# Nanobody substitutions against tubulin-specific chaperone A

Target, tubulin-specific chaperone A: MDLKRQVKVKTGVVKRLRKELAMYEQEKIQNDKRVEDMKASGADTYDVRQAERVADESAMMIPDCKVRFEAAIVDLQNLTDAEKENEEINGTEEFKLALEALEG

Starting nanobody (numbered sequentially, not by an antibody scheme): EVQLLESGGGEVQPGGSLRLSCAASGFTFELWMLEWYRQAPGKQREWVSEIDVDGLTMYAESVKGRFTISRDNAKNTLYLQMSSLRAEDTAVYYCAKLELGPGGELYEHWGQGTLVTVKP

The predicted pose of the binder on its target:
């Protein structure tokens, strides 16, 4: 895999995992609110417990996703740091987009 | 399970156009960078184009200006609009999804491919 390709692919992983983490965090907020609303309205105990299971399952995705995202950031940062003075890549669109993805 | 199903291939005259489709399932389509590759007879598979999660596109130099990648996240479908086709574009075309492996390596999940033949 050539260097430009590596930069593009690792940039894509960072961007994907950032979006994936945001998705899980939004799911957690929505699921927690649903449980809260069900309890406040006096919903059936069995139904509340099922909603709590869903909320717990979605929340468990967040720590793993954070670890994978942080690893992807480090991996991309290491690549851009190693090649920052490489004139064959440091002026390319791929390199610029990688730096932008690292800034968030 | 991840499924990628290419379609739209066929025979076309030089200078002609085709639109390839890749129907996807088994993953959250909008979160993934997606790619087209091609493999001509007797050659290694080569990258053609990609579209990232924000819709930014990139192309191999050999197809720039002639091919357009796009995605429809509502339909879980990736497209490749090909125009000004040439004999050297004859290949089996594959869509691919990137995945990060356990050791940080990158894997592509591949479709079965669709054949594009540009007649002489």
């Amino acid at each position: 895999m050539d260097l430009k390709r590596q930069v593009k692919v690792k940039t894509g992983v960072v961007k994907r995992l950032r979006k994936e983490l945001a998705m899980y965090e939004q799911e957690k907020i929505q699921n927690d609110k649903r449980v809260e609303d069900m309890k406040a309205s006096g919903a059936d105990t069995y139904d509340v417990r099922q909603a709590e299971r869903v909320a717990d399952e979605s929340a468990m995705m967040i720590p793993d996703c954070k670890v994978r995202f942080e690893a992807a950031i480090v991996d991309l940062q290491n690549l851009t740091d190693a090649e920052k003075e490489n004139e064959e890549i440091n002026g390319t669109e791929e390199f610029k987009l990688a730096l932008e993805a690292l800034e968030g | 399970e991840v499924q990628l199903l290419e379609s739209g291939g066929g025979e076309v005259q030089p200078g002609g156009s085709l639109r390839l489709s890749c129907a996807a399932s088994g993953f959250t389509f909008e979160l993934w960078m997606l790619e087209w590759y091609r493999q001509a007879p007797g050659k290694q598979r080569e990258w053609v184009s990609e579209i990232d999660v924000d819709g930014l596109t990139m192309y191999a130099e050999s197809v720039k200006g002639r091919f357009t990648i796009s995605r429809d996240n509502a339909k879980n479908t990736l497209y490749l609009q090909m125009s000004s086709l040439r004999a050297e574009d004859t290949a089996v075309y594959y869509c691919a999804k990137l995945e990060l492996g356990p050791g940080g390596e990158l894997y592509e999940h591949w479709g079965q491919g669709t054949l594009v033949t540009v007649k002489p």

All structures and effects on binding described here are computed predictions, not measurements.

## CDR3 and CDR2 along the target's N-terminal helix

Problem: What does L106I, in the binder's CDR3, do in round 1?

Solution: The modelled interface improves, and this variant becomes the working design. Leu106 lies against target Met1 and Val9, whereas Ile106 meets target Arg5, Gln6 and Val9. Branching nearer the backbone may suit this helical surface. Binder Met33 and Glu35 also gain contacts with target Lys8.

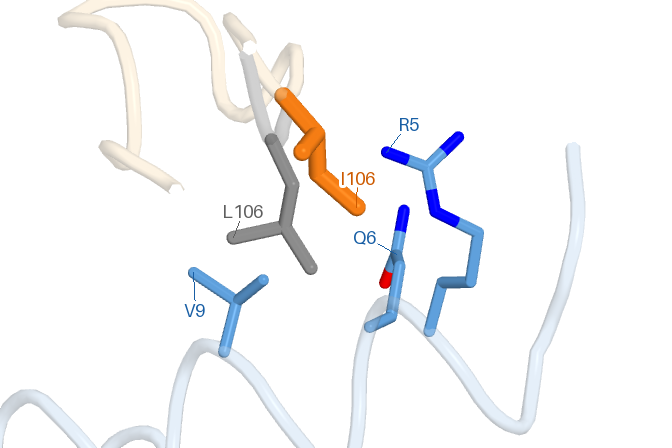
L106I, with the old side chain in gray, the new one in orange, and target Arg5, Gln6 and Val9 in blue. The close-ups each come from a single predicted structure, whose polar contacts are dashed; the description keeps to bonds found in a majority of the models.

Problem: How do L100I and G104R, both in CDR3, fare in round 2?

Solution: They are expected to reduce affinity and are dropped. Leu100 covers target Val9 and Val13, but isoleucine keeps only Val13. Gly104 grazes target Gln6, and arginine merely brushes target Asp75. Binder Met33 and Glu35 lose their hold on target Lys8. Either substitution could be responsible.

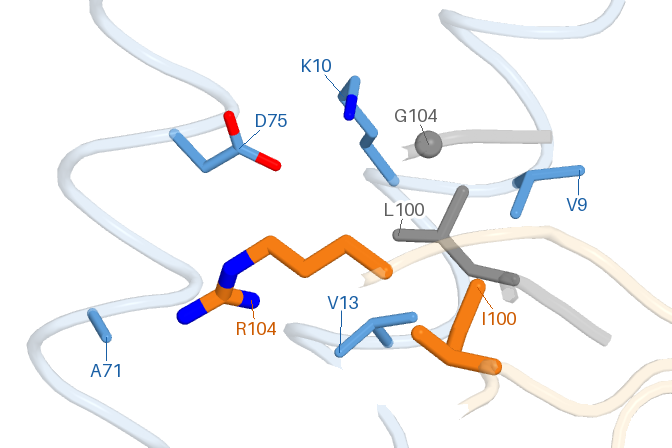
L100I and G104R with target Val9, Val13 and Asp75.

Problem: What follows in round 3 from V53L in CDR2 and E99D in CDR3?

Solution: The pair is expected to enhance affinity and joins the working design. Leu53, like valine, rests against target Lys15 and Lys19. Glu99 hardly reaches target Val9, while Asp99 forms a salt bridge with target Arg16. The pose also shifts, bringing binder Glu35 and Trp47 onto target Arg5, and neither substitution can be credited alone.

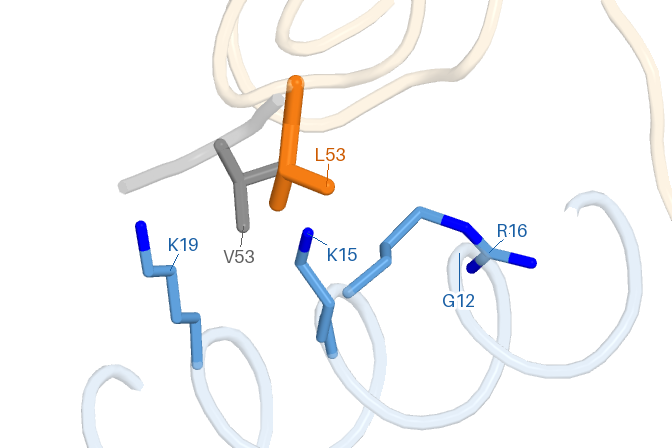
V53L beside target Lys15, Arg16 and Lys19.

## Across the three CDRs

Problem: Round 4 combines W32Y in CDR1 with M58F in CDR2. What happens?

Solution: The modelled interface deteriorates, so neither is kept. Tyr32 preserves tryptophan's contact with target Arg16 and adds a hydrogen bond. Met58, however, nestles among target Lys4, Arg5, Lys8 and Glu94, while Phe58 only skims target Leu97. A rigid ring may fit poorly there, though its effect is not isolated.

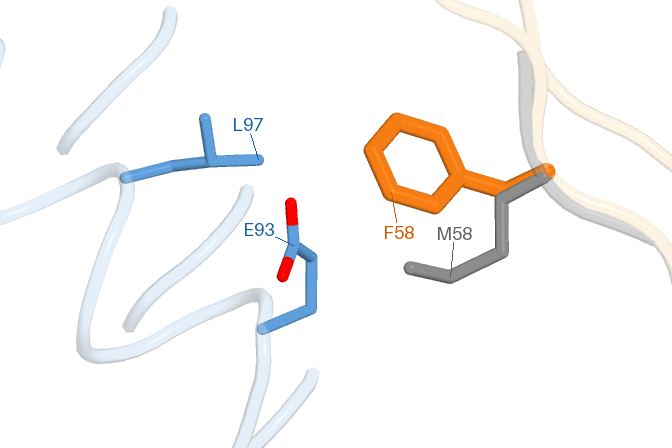
M58F near target Glu93 and Leu97.

Problem: What do L56I in CDR2 and L98V in CDR3 bring in round 5?

Solution: Predicted affinity stays about the same, and both leucines remain. Position 56 trades a backbone hydrogen bond to target Lys8 for contact with target Leu97. Valine at 98 still reaches target Val9, suggesting that a smaller side chain suffices.

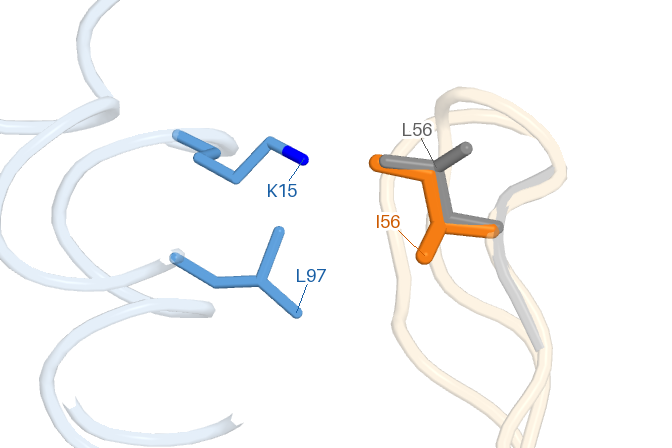
L56I with target Lys15 and Leu97.

Problem: How does CDR3 take D99V and L100F in round 6?

Solution: A reduction in affinity is expected, and the pair is set aside. Asp99's salt bridge to target Arg16 disappears, and valine finds no lasting partner. Phe100 touches target Val13 as leucine does. The lost charge, the bulkier ring or both may be to blame.

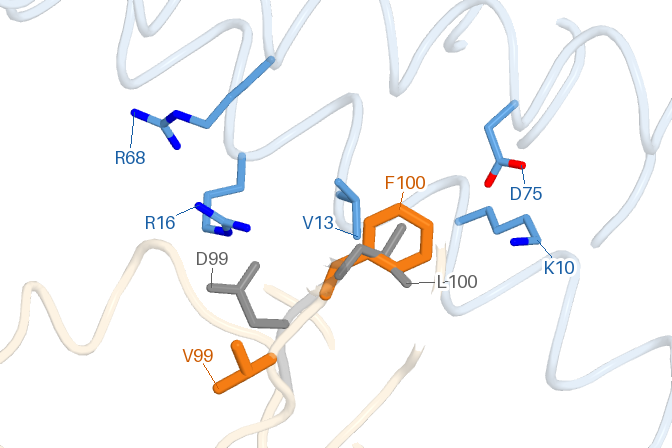
D99V and L100F with target Lys10, Val13 and Arg16.

Problem: What is the effect of M58D in CDR2, in round 7?

Solution: The modelled interface deteriorates, so Met58 stays. Aspartate makes a salt bridge with target Lys8, but gives up methionine's broad contact and sits near the like charge of target Glu94. Binder Asp52 and Leu56 also lose their bonds to that lysine. These costs probably outweigh the new pairing.

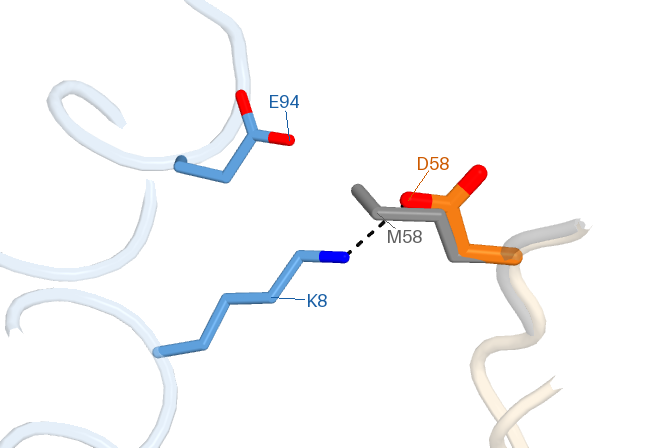
M58D with target Lys8 and Glu94.

Problem: What does L56I do by itself in round 8?

Solution: It leaves the modelled interface about as good as before and is not adopted. Both residues hydrogen-bond to target Lys8 through the backbone, which may explain why side-chain branching matters little.

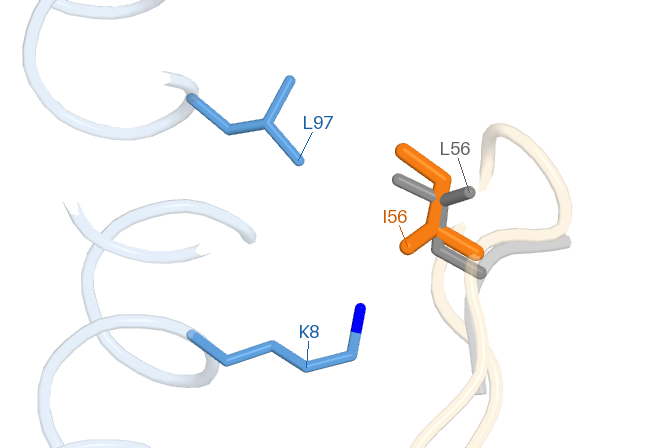
L56I beside target Lys8 and Leu97.

Problem: Round 9 tries W32V in CDR1. What comes of it?

Solution: Little change in affinity is expected, and Trp32 is retained. Valine still leans on target Arg16, so the large ring appears dispensable. Binder Asp99 loses its salt bridge to that arginine, perhaps offset by a new backbone hydrogen bond from binder Leu98.

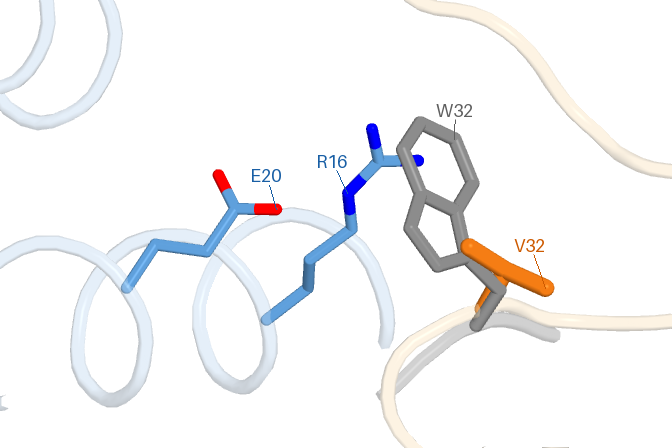
W32V with target Arg16 and Glu20.

Problem: How does W32Y fare alongside the CDR2 substitution L53V in round 10?

Solution: Together they are expected to reduce affinity, and the working design stands. Tyr32 still meets target Arg16, and Val53 target Lys15 and Lys19, so these contacts do not explain the result. Elsewhere, binder Trp47 and Glu50 part from target Arg5, but that also happens without penalty in round 5.

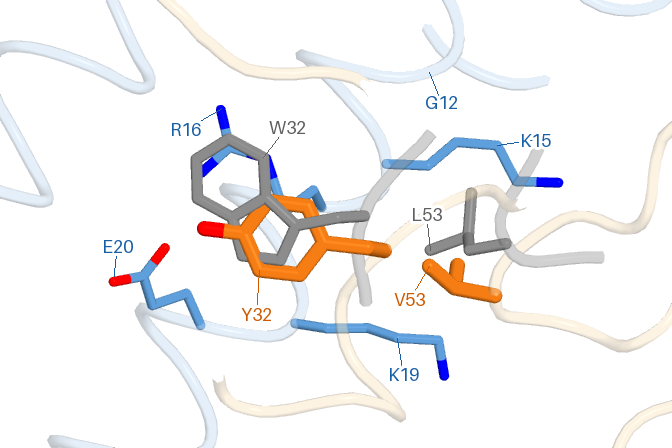
W32Y and L53V with target Lys15, Arg16 and Lys19.

## Around target Arg5, Lys8 and Val9

Problem: What happens when L98T puts a hydroxyl into CDR3 in round 11?

Solution: The modelled interface holds roughly level, and Leu98 stays. Threonine keeps the contact with target Val9 and adds a hydrogen bond to target Arg5. Binder Trp47 and Glu50 lose that arginine, so gains and losses may cancel.

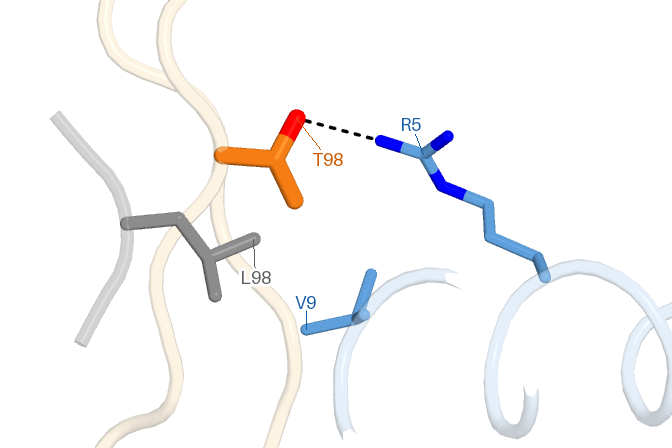
L98T beside target Arg5 and Val9.

Problem: In round 12, how does E50M in CDR2 compare?

Solution: Expected affinity is essentially unchanged, and the substitution is not carried forward. Methionine gives up Glu50's salt bridge to target Arg5 but still lies along target Lys8. Binder Glu108 pairs with the arginine instead, possibly compensating.

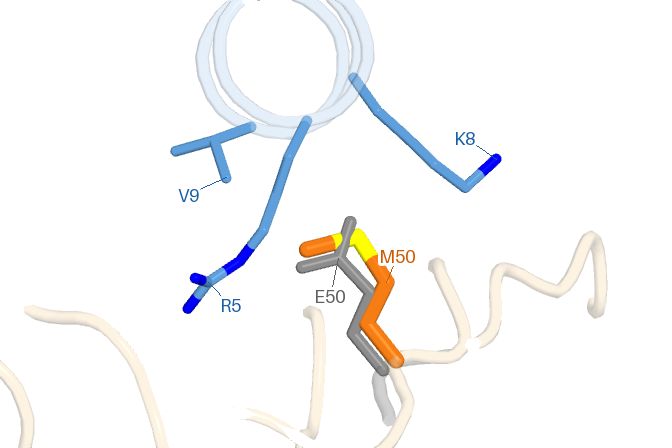
E50M with target Arg5, Lys8 and Val9.

Problem: What does M33T in CDR1 do in round 13?

Solution: The modelled interface improves, and Thr33 enters the working design. Met33 presses against target Lys8 and Val9, whereas threonine only brushes target Gly12. Binder Glu50 gains a salt bridge to target Lys8, while binder Asp52 loses its bridge to target Lys15. The smaller residue may relieve crowding, though the contacts do not settle the cause.

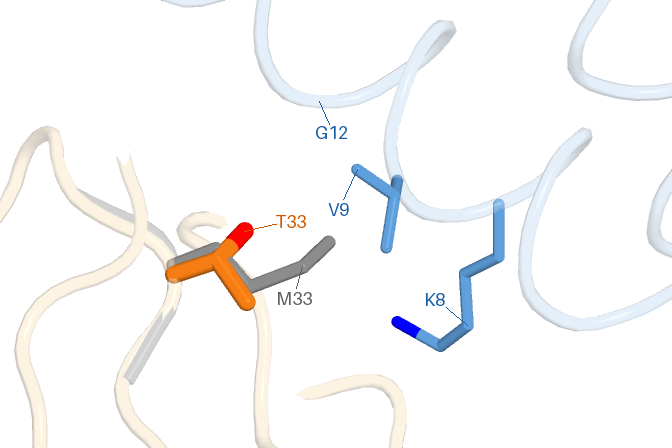
M33T with target Lys8, Val9 and Gly12.

Problem: What follows from T57V in CDR2, in round 14?

Solution: No appreciable shift in affinity is predicted, so Thr57 remains. These similarly shaped residues both scarcely reach target Lys8, and the hydroxyl seems to contribute little.

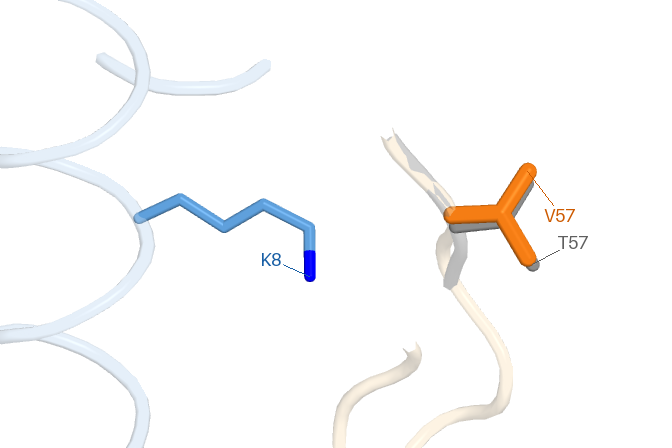
T57V near target Lys8.

## From target Met1 to Lys19

Problem: Round 15 pairs D52A in CDR2 with I106F in CDR3. What is the result?

Solution: The modelled interface deteriorates sharply, and both are discarded. In the working design, Asp52 forms a salt bridge with target Lys8, and Ile106 sits against target Met1 and Val9. The variant cannot be placed reliably on the target, so its contacts are unknown. Lost charge and added bulk are both plausible causes.

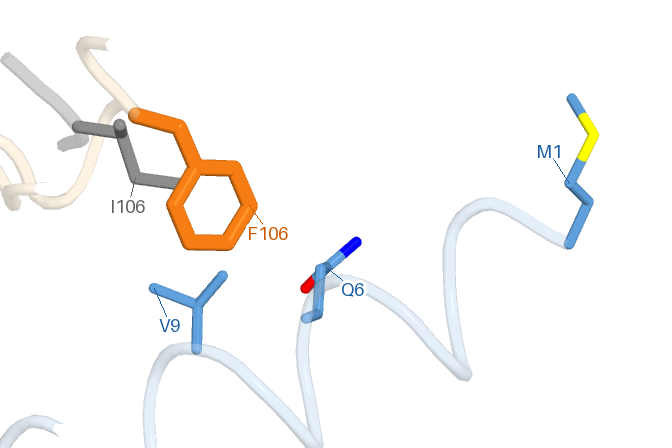
I106F with target Met1, Gln6 and Val9.

Problem: How does L100P in CDR3 fare in round 16?

Solution: It is expected to reduce affinity greatly, so Leu100 stays. Proline keeps leucine's contact with target Val13 and adds Val9, while binder Asp99 loses its salt bridge to target Arg16. Rounds 9 and 12 tolerate that loss, so proline's constraint on the loop backbone is a likelier cause.

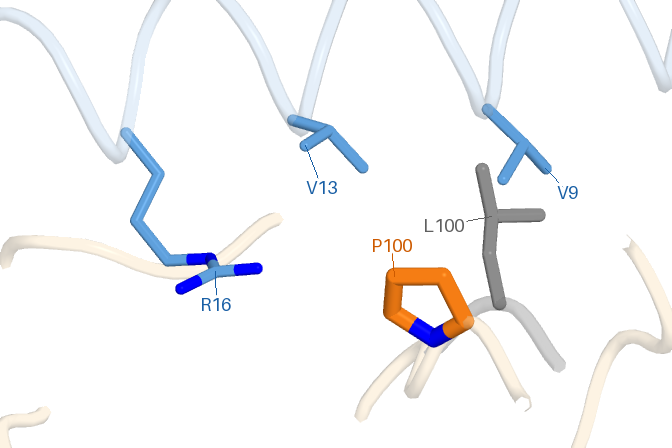
L100P with target Val9, Val13 and Arg16.

Problem: What does L53D in CDR2 bring in round 17?

Solution: The modelled interface deteriorates markedly, and Leu53 is kept. Aspartate forms salt bridges with target Lys15 and Lys19, the same residues that leucine lies against. Lysine has a long hydrocarbon stem, and covering it may be worth more here than pairing with its tip, especially as aspartate is costly to strip of water.

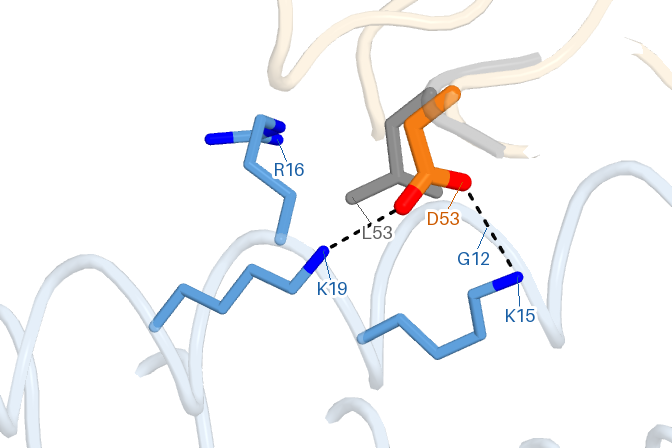
L53D beside target Lys15, Arg16 and Lys19.

## The whole interface

The best design carries L106I, V53L, E99D and M33T. Its modelled interface is far better than the starting one and is predicted with moderate confidence.

Final nanobody: EVQLLESGGGEVQPGGSLRLSCAASGFTFELWTLEWYRQAPGKQREWVSEIDLDGLTMYAESVKGRFTISRDNAKNTLYLQMSSLRAEDTAVYYCAKLDLGPGGEIYEHWGQGTLVTVKP

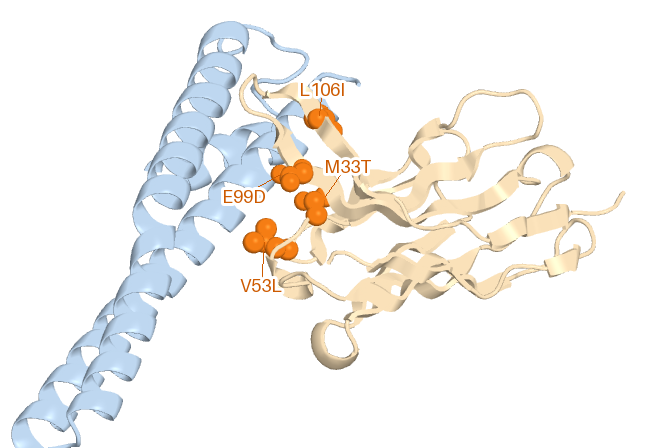
The final complex, with the target pale blue, the binder pale orange and the side chains changed by M33T, V53L, E99D and L106I as orange spheres.

The predictions favor a binder that meets this target's basic helix with both acidic and aliphatic side chains. Binder Glu35, Glu50 and Asp52 pair with the target's Arg5 and Lys8 patch, Asp54 with target Lys15, and Asp99 with target Arg16, although some of these bridges can be traded for other contacts. Nonpolar contact comes from Leu53 on target Lys15 and Lys19, flexible Met58 beside target Lys8 and Glu94, Leu100 on target Val13, and Ile106 on target Met1 and Val9.

At binder position 33, the smaller threonine is preferred to methionine, while positions 32, 50, 56, 57 and 98 tolerate some change. The predictions disfavor aspartate at 53 or 58, despite the nearby target lysines, and proline at 100. Phenylalanine at 58, 100 or 106 and removal of the acid at 52 or 99 also look unfavorable, though each appears only alongside another substitution.